Minibinder design against a YruB-family glutaredoxin-like protein

The target was a glutaredoxin-like protein of the YruB family.

Target sequence: MTESSVQNQASEISTVKVYSTPVCPYCQMAKDFLKKNNIAYQEIDVSKNEQSFQEMVQRSGQMGVPVLDVKGTIVVGFNRRAIAQLLDIQLDL

Starting binder sequence: NPPGEIDRKELRMLVNMLDNLLNQIEFGIREKRDDVREHVVHNLEFFYKYSKDPRLKEILKALIERVKRAKSGGDIYLAVKAVRDALRKILNQ

Computed backbone of the complex, before any changes:
Amino acid sequence: MTESSVQNQASEISTVKVYSTPVCPYCQMAKDFLKKNNIAYQEIDVSKNEQSFQEMVQRSGQMGVPVLDVKGTIVVGFNRRAIAQLLDIQLDL
Amino acid sequence: NPPGEIDRKELRMLVNMLDNLLNQIEFGIREKRDDVREHVVHNLEFFYKYSKDPRLKEILKALIERVKRAKSGGDIYLAVKAVRDALRKILNQ
Repeated sequence: MTESSVQNQASEISTVKVYSTPVCPYCQMAKDFLKKNNIAYQEIDVSKNEQSFQEMVQRSGQMGVPVLDVKGTIVVGFNRRAIAQLLDIQLDL
Repeated sequence: NPPGEIDRKELRMLVNMLDNLLNQIEFGIREKRDDVREHVVHNLEFFYKYSKDPRLKEILKALIERVKRAKSGGDIYLAVKAVRDALRKILNQ
């Protein structure tokens, strides 16, 4: 028997977090943009976790969704240009 | 000190959220999205759910109804801007 616990397949540590709720249209647009560009992200549902909601509010200064944490920089709303710049994605027009 | 004074922390958060919503409405109009109303209502209702200030809740309720009845993205923008401008004046007092 083989028990290979390699060390980890360390779960990929996402450099992007998306604070969202399940029915938020622009939250879905932000997630779709990240997926299209092969960017891993952690989705944080702020409607189900008070600590996560308070974290979003403290970090963004407001209660609206989506809020993205892109490598430590907070982006409020779906701002495609800002997200692309922070991730070095070349936007095609 | 006056009783019934609006919670200034919540007021600041609401003004910040409305500022960001105006940018997101402009984005949605420019991109010809058909979900601008839904996005705005979702965020206003989310704030309404978590607000503890009864005066802000009344203002939010009225704005939500106005956005639900708006005929265009431009009318949504004007409704949100009118409330943001009014609340910003109160915040700066």

All structures and binding changes described here are a computational model's predictions, not experimental observations.

The first candidate changed the binder's glutamate 38 to proline and histidine 39 to tyrosine. It was predicted to weaken binding greatly. Both original residues, in the binder's second helix, had rested against target Pro25, and His39 also met target Tyr26. The candidate could not be placed reliably on the target. Proline may have disturbed the helix, or tyrosine may have been too large.

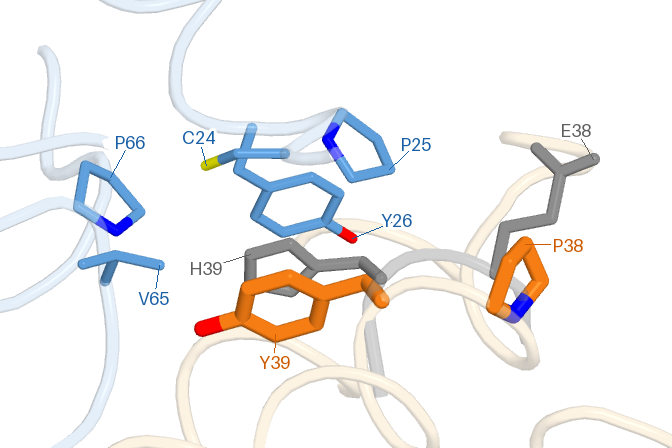
Glutamate 38 to proline and histidine 39 to tyrosine near target Pro25 and Tyr26, with old side chains gray, new ones orange and target residues blue. Throughout, dashed lines are the polar contacts of just the one model drawn; the text follows the consensus of the predictions, so the two can differ.

Mutating aspartate 35 to phenylalanine and asparagine 43 to valine was also predicted to weaken binding severely. The binder's loop residue Asp35 had touched target Pro25, while Asn43, in the second helix, had hydrogen-bonded to the backbone of target Val65. No dependable binding arrangement emerged. Valine's side chain cannot make that bond, a plausible cost, though it was not tested alone.

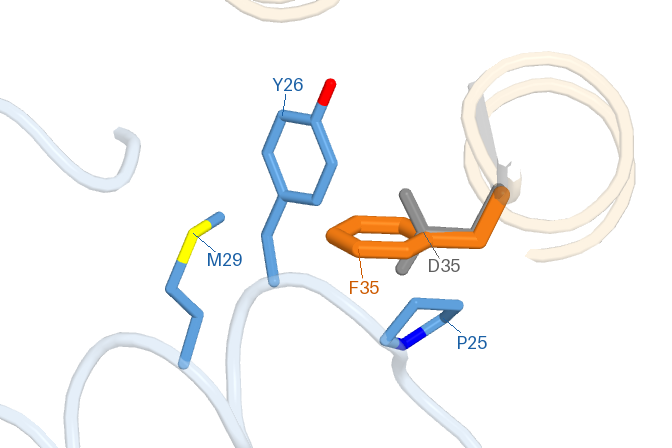
Aspartate 35 to phenylalanine, overlaid on the earlier design's pose, near target Pro25, Tyr26 and Met29.

Methionine 17 to alanine was predicted to strengthen binding. In the binder's first helix, Met17 had lain against target Gly64, whereas alanine only grazed the target's Gln62 to Gly64 loop. Binder Phe47 now reached Gly64, although binder Met13 lost target Met63. The long methionine may have crowded this loop. The candidate became the incumbent, carrying Ala17 forward.

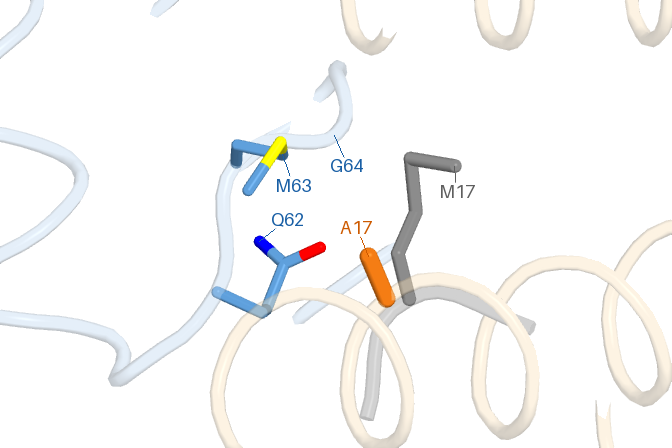
Methionine 17 to alanine beside target Gln62, Met63 and Gly64.

The next candidate combined methionine 13 to leucine with asparagine 43 to phenylalanine, and predicted binding weakened sharply. Leu13, in the first helix, kept target Val57 and added Gly61 and Met63. Phe43 lay against target Gly64 and gave up the bond to Val65, while binder Gln24 lost its hold on target Tyr26 and Gly77. Losing the asparagine's anchor seemed the likelier cause, despite a new hydrogen bond from binder Asn20 to target Gln62.

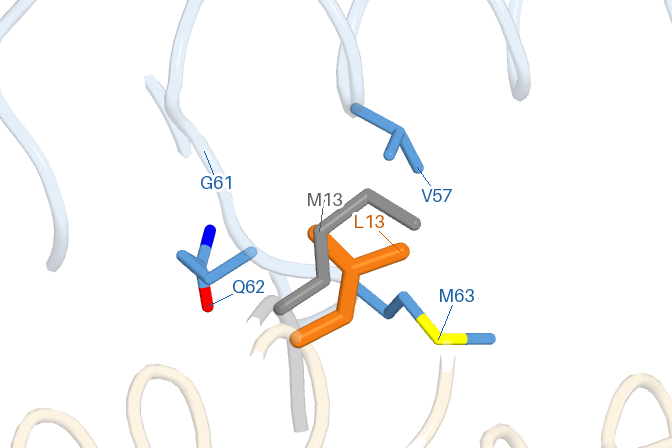
Methionine 13 to leucine beside target Val57, Gly61, Gln62 and Met63.

For glycine 28 to tyrosine, the prediction was much weaker binding. Gly28, in the first helix, had only brushed target Tyr26, and the mutant found no convincing position on the target. Glycine has no side chain, so its value here was probably the room it left for the target's ring.

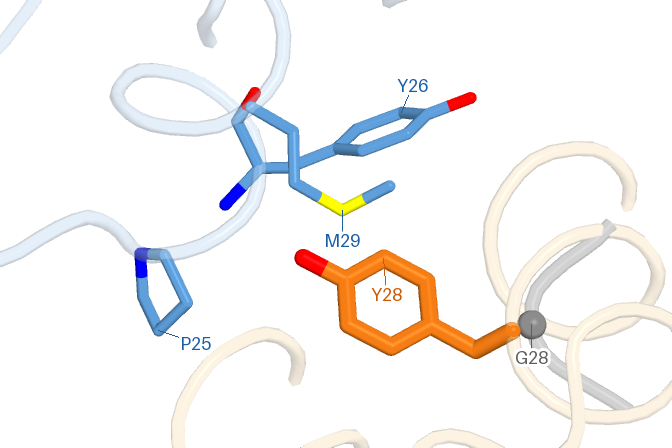
Glycine 28 to tyrosine near target Pro25, Tyr26 and Met29.

Histidine 39 to isoleucine, with aspartate 75 to serine, was predicted to weaken binding. Ile39 met target Pro22 and Val23 in place of Pro25 and Tyr26, and the binder moved on the target. It gained contact around target Met63 but lost its hydrogen bonds to target Gly61 and Tyr26. Position 75, in the fourth helix, stayed clear of the target with either residue, making isoleucine the stronger suspect.

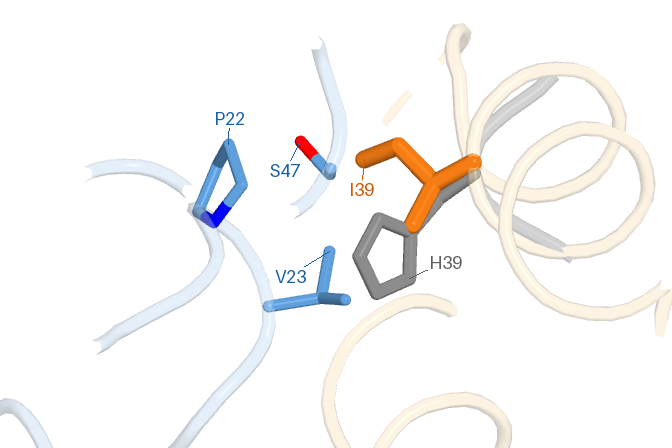
Histidine 39 to isoleucine near target Pro22, Val23 and Ser47, with the old binder overlaid on the new pose.

On its own, histidine 39 to valine weakened predicted binding too. The binder adopted another orientation, with Val39 against target Thr21, Pro22, Val23 and Ser47. This single mutation suggested that histidine's flat, polar ring helped seat the binder at target Pro25 and Tyr26 better than a branched hydrocarbon could.

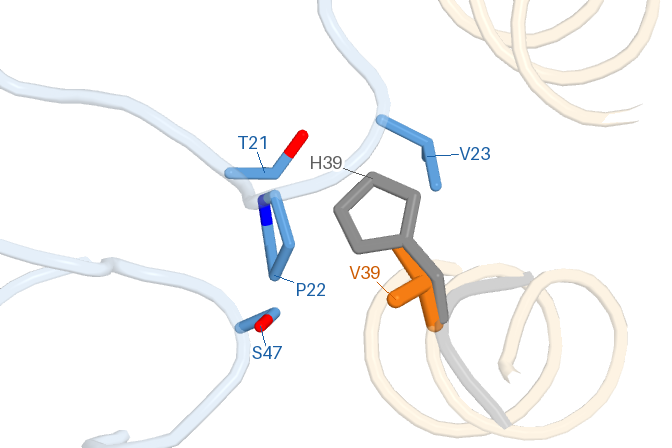
Histidine 39 to valine near target Thr21, Pro22, Val23 and Ser47, with the old binder overlaid on the new pose.

Pairing aspartate 35 to glutamate with histidine 39 to asparagine was predicted to weaken binding. Glu35 still touched target Pro25, and Asn39 kept both of histidine's partners while hydrogen-bonding to the backbone of target Tyr26. Binder His42 lost its packing against target Thr21, and binder Met13 regained target Met63. These modest changes did not clearly explain the result.

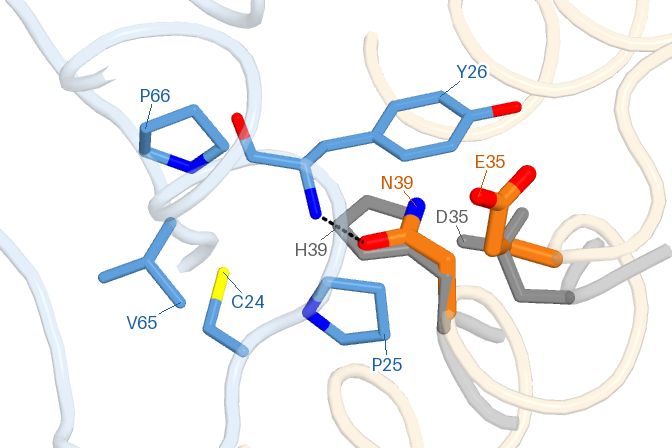
Histidine 39 to asparagine and aspartate 35 to glutamate near target Cys24, Pro25 and Tyr26.

A candidate with methionine 13 to tyrosine and tyrosine 50 to histidine was predicted to strengthen binding. Tyr13 retained target Val57 and extended to Gly61. In the second helix, binder His50 stayed against target Phe53 but no longer touched target Glu50, as the tyrosine had. Either broader coverage at 13 or a smaller ring at 50 could have helped. Both mutations entered the incumbent.

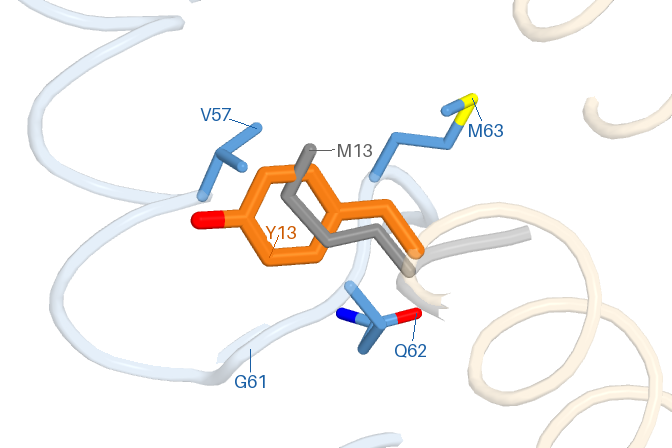
Methionine 13 to tyrosine beside target Val57, Gly61, Gln62 and Met63.

Glutamine 24 to leucine and histidine 39 to phenylalanine together brought a large predicted weakening of binding. Leu24, in the first helix, kept a backbone hydrogen bond with target Tyr26 but lost Gly77. Phe39 stayed against target Pro25 and Tyr26 without the bond to Tyr26's backbone that His39 made in this incumbent. Binder Asn43 also lost its bond to target Val65. Similarly sized nonpolar residues apparently could not stand in for this polar pair.

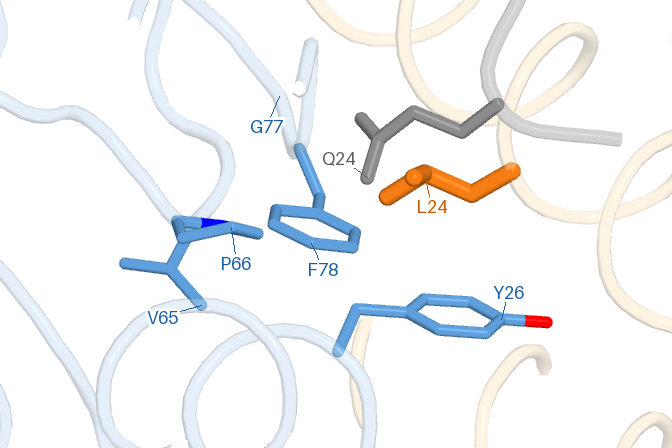
Glutamine 24 to leucine among target Tyr26, Val65, Pro66, Gly77 and Phe78.

Changing tyrosine 13 to valine and phenylalanine 27 to leucine was predicted to weaken binding. Val13 kept target Val57 and traded Gly61 for Gln62 and Met63. Phe27, in the first helix, had nestled among target Tyr26, Met29 and Phe78, but leucine merely skimmed Phe78. That hydrophobic patch probably needed the broader aromatic ring, though valine may have contributed.

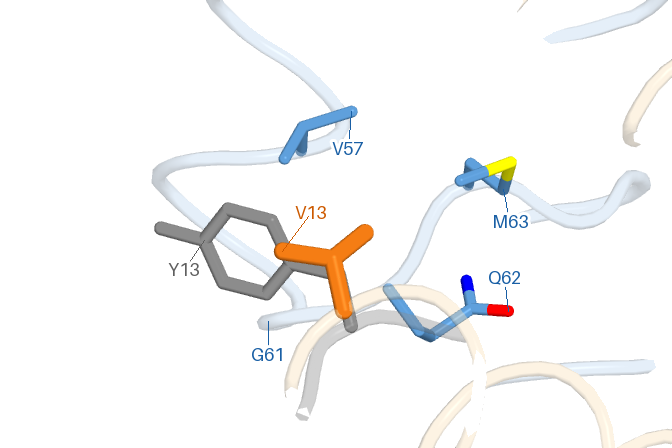
Tyrosine 13 to valine beside target Val57, Gly61, Gln62 and Met63.

Glutamate 31 to aspartate left predicted binding essentially unchanged. Glu31, at the end of the first helix, had formed a salt bridge with target Arg80, which the shorter aspartate did not maintain. Binder Tyr13 picked up target Gln62. The bridge appeared to contribute little, as is common for exposed charge pairs, and the incumbent kept Glu31.

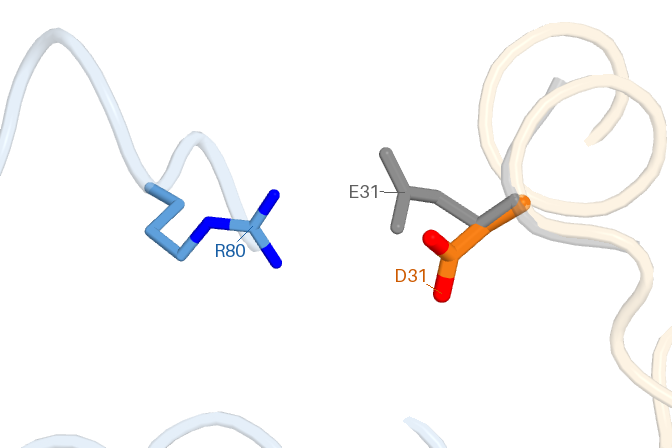
Glutamate 31 to aspartate near target Arg80.

Binding was predicted to weaken with arginine 33 to glutamine and glutamate 38 to asparagine. In the binder's loop, Gln33 kept target Met29 but lost Tyr26, while Asn38 hardly reached target Pro25. Binder Phe27 also lost target Met29. Both replacements were shorter and uncharged, so reduced reach or altered electrostatics could have been responsible.

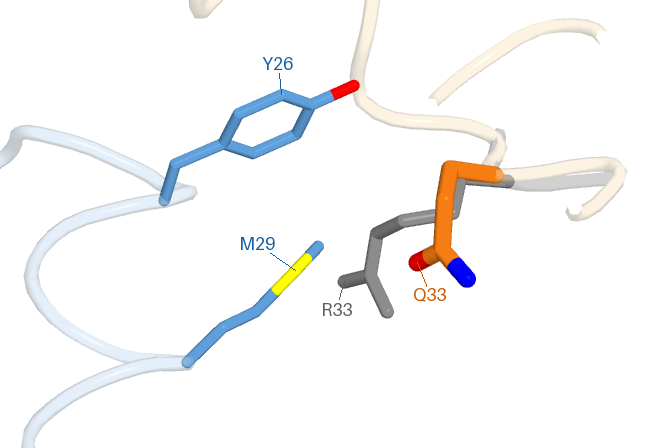
Arginine 33 to glutamine near target Tyr26 and Met29.

Tyrosine 13 to leucine, together with alanine 17 to threonine, was predicted to strengthen binding. Leu13 held the same target residues as tyrosine, Val57 and Gly61. Where alanine had made only glancing contact, Thr17 hydrogen-bonded to the backbone of target Met63. Binder Arg33 lost target Tyr26, and binder Phe47 lost target Gly64. A small hydroxyl-bearing residue plausibly suited the loop's exposed backbone, although its effect was not isolated. The incumbent now carried Leu13, Thr17 and His50.

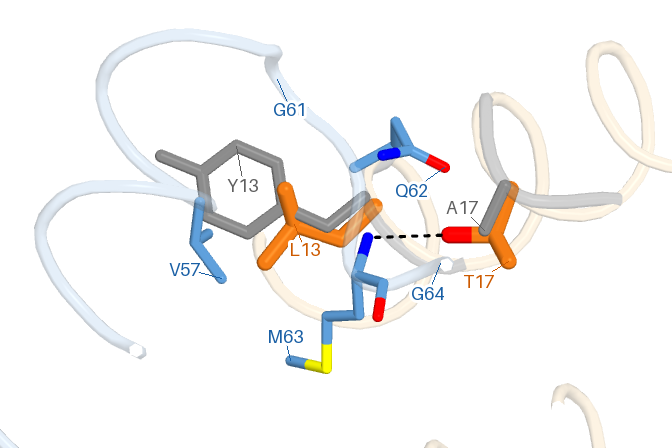
Tyrosine 13 to leucine and alanine 17 to threonine along target Val57 and Gly61 to Gly64.

The combination of histidine 39 to valine and histidine 42 to asparagine was predicted to weaken binding substantially. This time Val39 remained beside target Pro25 and Tyr26. His42, in the second helix, had hydrogen-bonded to target Thr21 and lain against Thr21, Val23 and Cys24, but asparagine kept only a faint contact with Val23. Since Val39 alone had been less damaging in an earlier incumbent, losing the ring at 42 probably added to the harm.

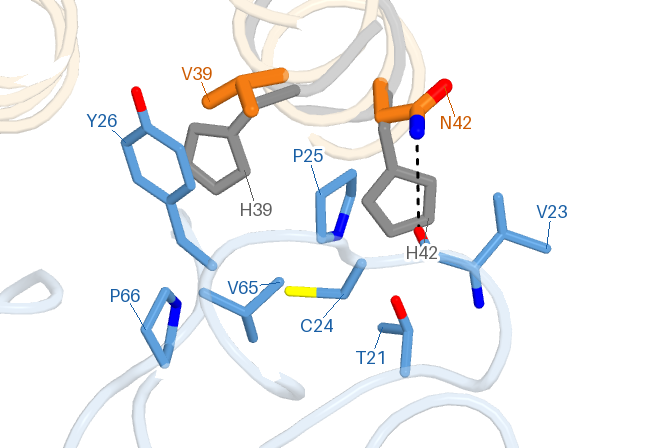
Histidine 39 to valine and histidine 42 to asparagine near target Thr21 and Val23 to Tyr26.

Returning leucine 13 to tyrosine while mutating arginine 33 to glutamate weakened predicted binding. Tyr13 added target Met63 to its contacts, but Glu33 fell away from target Met29. Nearby, binder Gln24, Phe27 and Glu31 lost interactions with target Tyr26, Met29 and Arg80, respectively. These losses clustered around the charge reversal, suggesting that it unsettled that end of the interface.

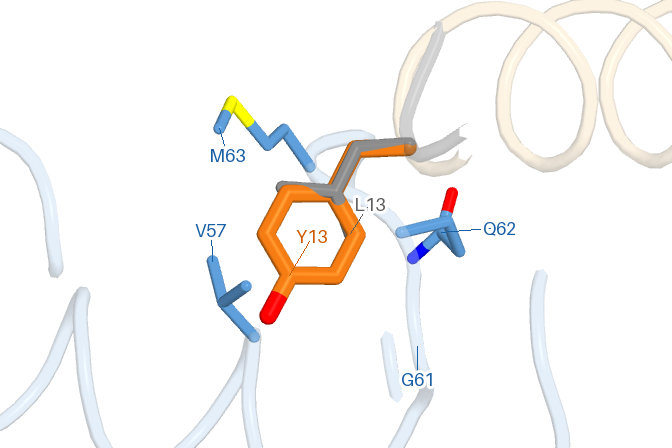
Leucine 13 to tyrosine beside target Val57, Gly61, Gln62 and Met63.

With threonine 17 to tryptophan and asparagine 43 to aspartate, binding was predicted to be far weaker. The original residues had bonded to the backbone of target Met63 and Val65, respectively, and the new complex could not be modelled with confidence. Tryptophan may have overfilled a site where small residues had done well. Aspartate, though shaped like asparagine, adds a charge and cannot donate a side-chain hydrogen bond.

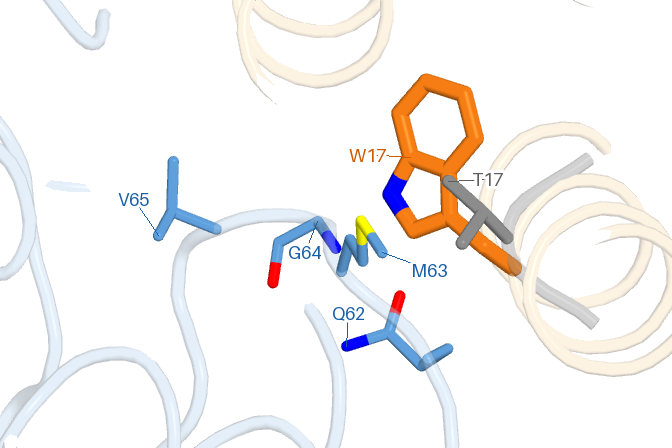
Threonine 17 to tryptophan, overlaid on the earlier design's pose, beside target Gln62 to Val65.

Aspartate 35 to tyrosine made little difference to predicted binding. Tyr35 touched target Pro25 just as aspartate had. Binder Arg33 regained target Tyr26 and bonded to the backbone of Phe78, while binder Phe27 exchanged target Tyr26 and Met29 for Asn79, and the salt bridge to target Arg80 disappeared. Gains and losses seemed to balance, and the incumbent stood. This tolerance for an aromatic ring pointed to Val43 as the likelier problem in the earlier candidate with Phe35.

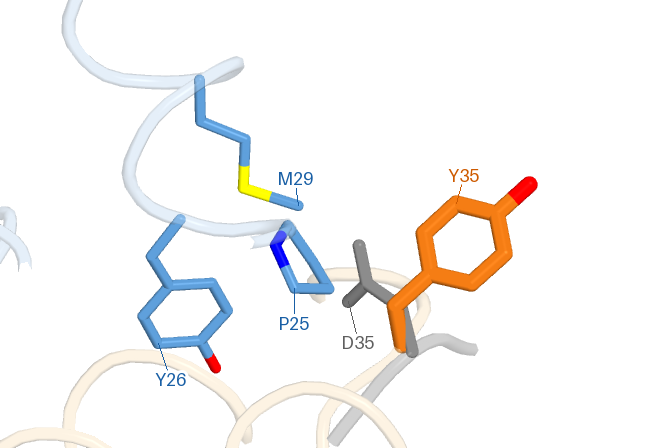
Aspartate 35 to tyrosine near target Pro25, Tyr26 and Met29.

Glutamine 24 to tyrosine, alongside histidine 50 to phenylalanine, was predicted to weaken binding considerably. Tyr24 still met target Tyr26 and Gly77, but the backbone hydrogen bond with Tyr26 was gone. Phe50 kept target Phe53. Binder Phe27, Glu31 and His39 lost target Phe78, Arg80 and Pro25, respectively, suggesting that the bulky ring at 24 had pushed its neighbours out of place.

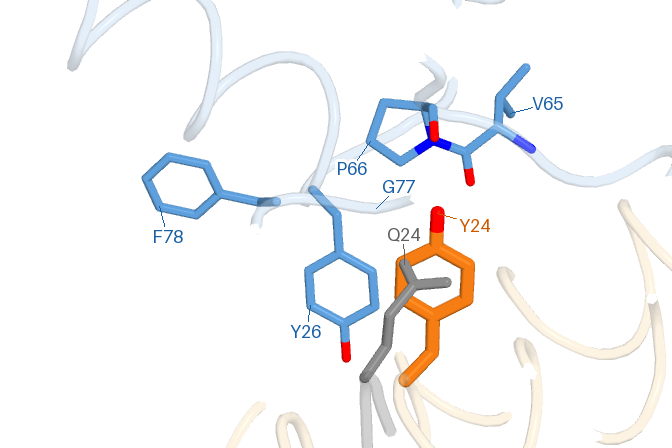
Glutamine 24 to tyrosine among target Tyr26, Val65, Pro66, Gly77 and Phe78.

The best design overall differed from the start by methionine 13 to leucine, methionine 17 to threonine and tyrosine 50 to histidine. It was predicted to bind much more strongly than the starting binder, with a confidently modelled interface.

Final binder sequence: NPPGEIDRKELRLLVNTLDNLLNQIEFGIREKRDDVREHVVHNLEFFYKHSKDPRLKEILKALIERVKRAKSGGDIYLAVKAVRDALRKILNQ

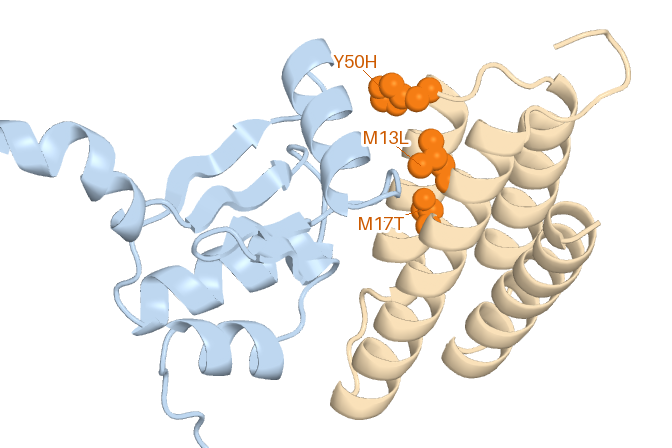
The whole final complex, with the target pale blue, the binder pale orange and side chains that differ from the start as orange spheres.

Taken together, the predictions favored a binder whose first two helices offered polar groups to the target's exposed backbone. Binder Asn16, Thr17 and Asn43 bonded to target Gly61, Met63 and Val65, respectively. Position 17 did best with a small side chain, alanine or threonine. Every candidate that replaced Asn43 or Gln24 fared much worse, though each carried a second mutation. Around target Thr21 to Tyr26, the predictions favored keeping the polar rings of binder His39 and His42.

The hydrophobic surfaces were best served by binder Phe27 against target Tyr26, Met29 and Phe78, by Leu13 against target Val57, and by His50 against target Phe53, although none of these choices was tested singly. Binder Asn20, Phe46 and Phe47 covered target Val76, Phe53 and Met63, respectively, but were never varied. Binder positions 31 and 35 each tolerated a substitution without benefit. The predictions argued against bulk at binder positions 17, 24 and 28, nonpolar replacements at 39 and 43, proline at 38, and giving up the arginine at 33, with the clearest evidence for keeping Gly28 and His39.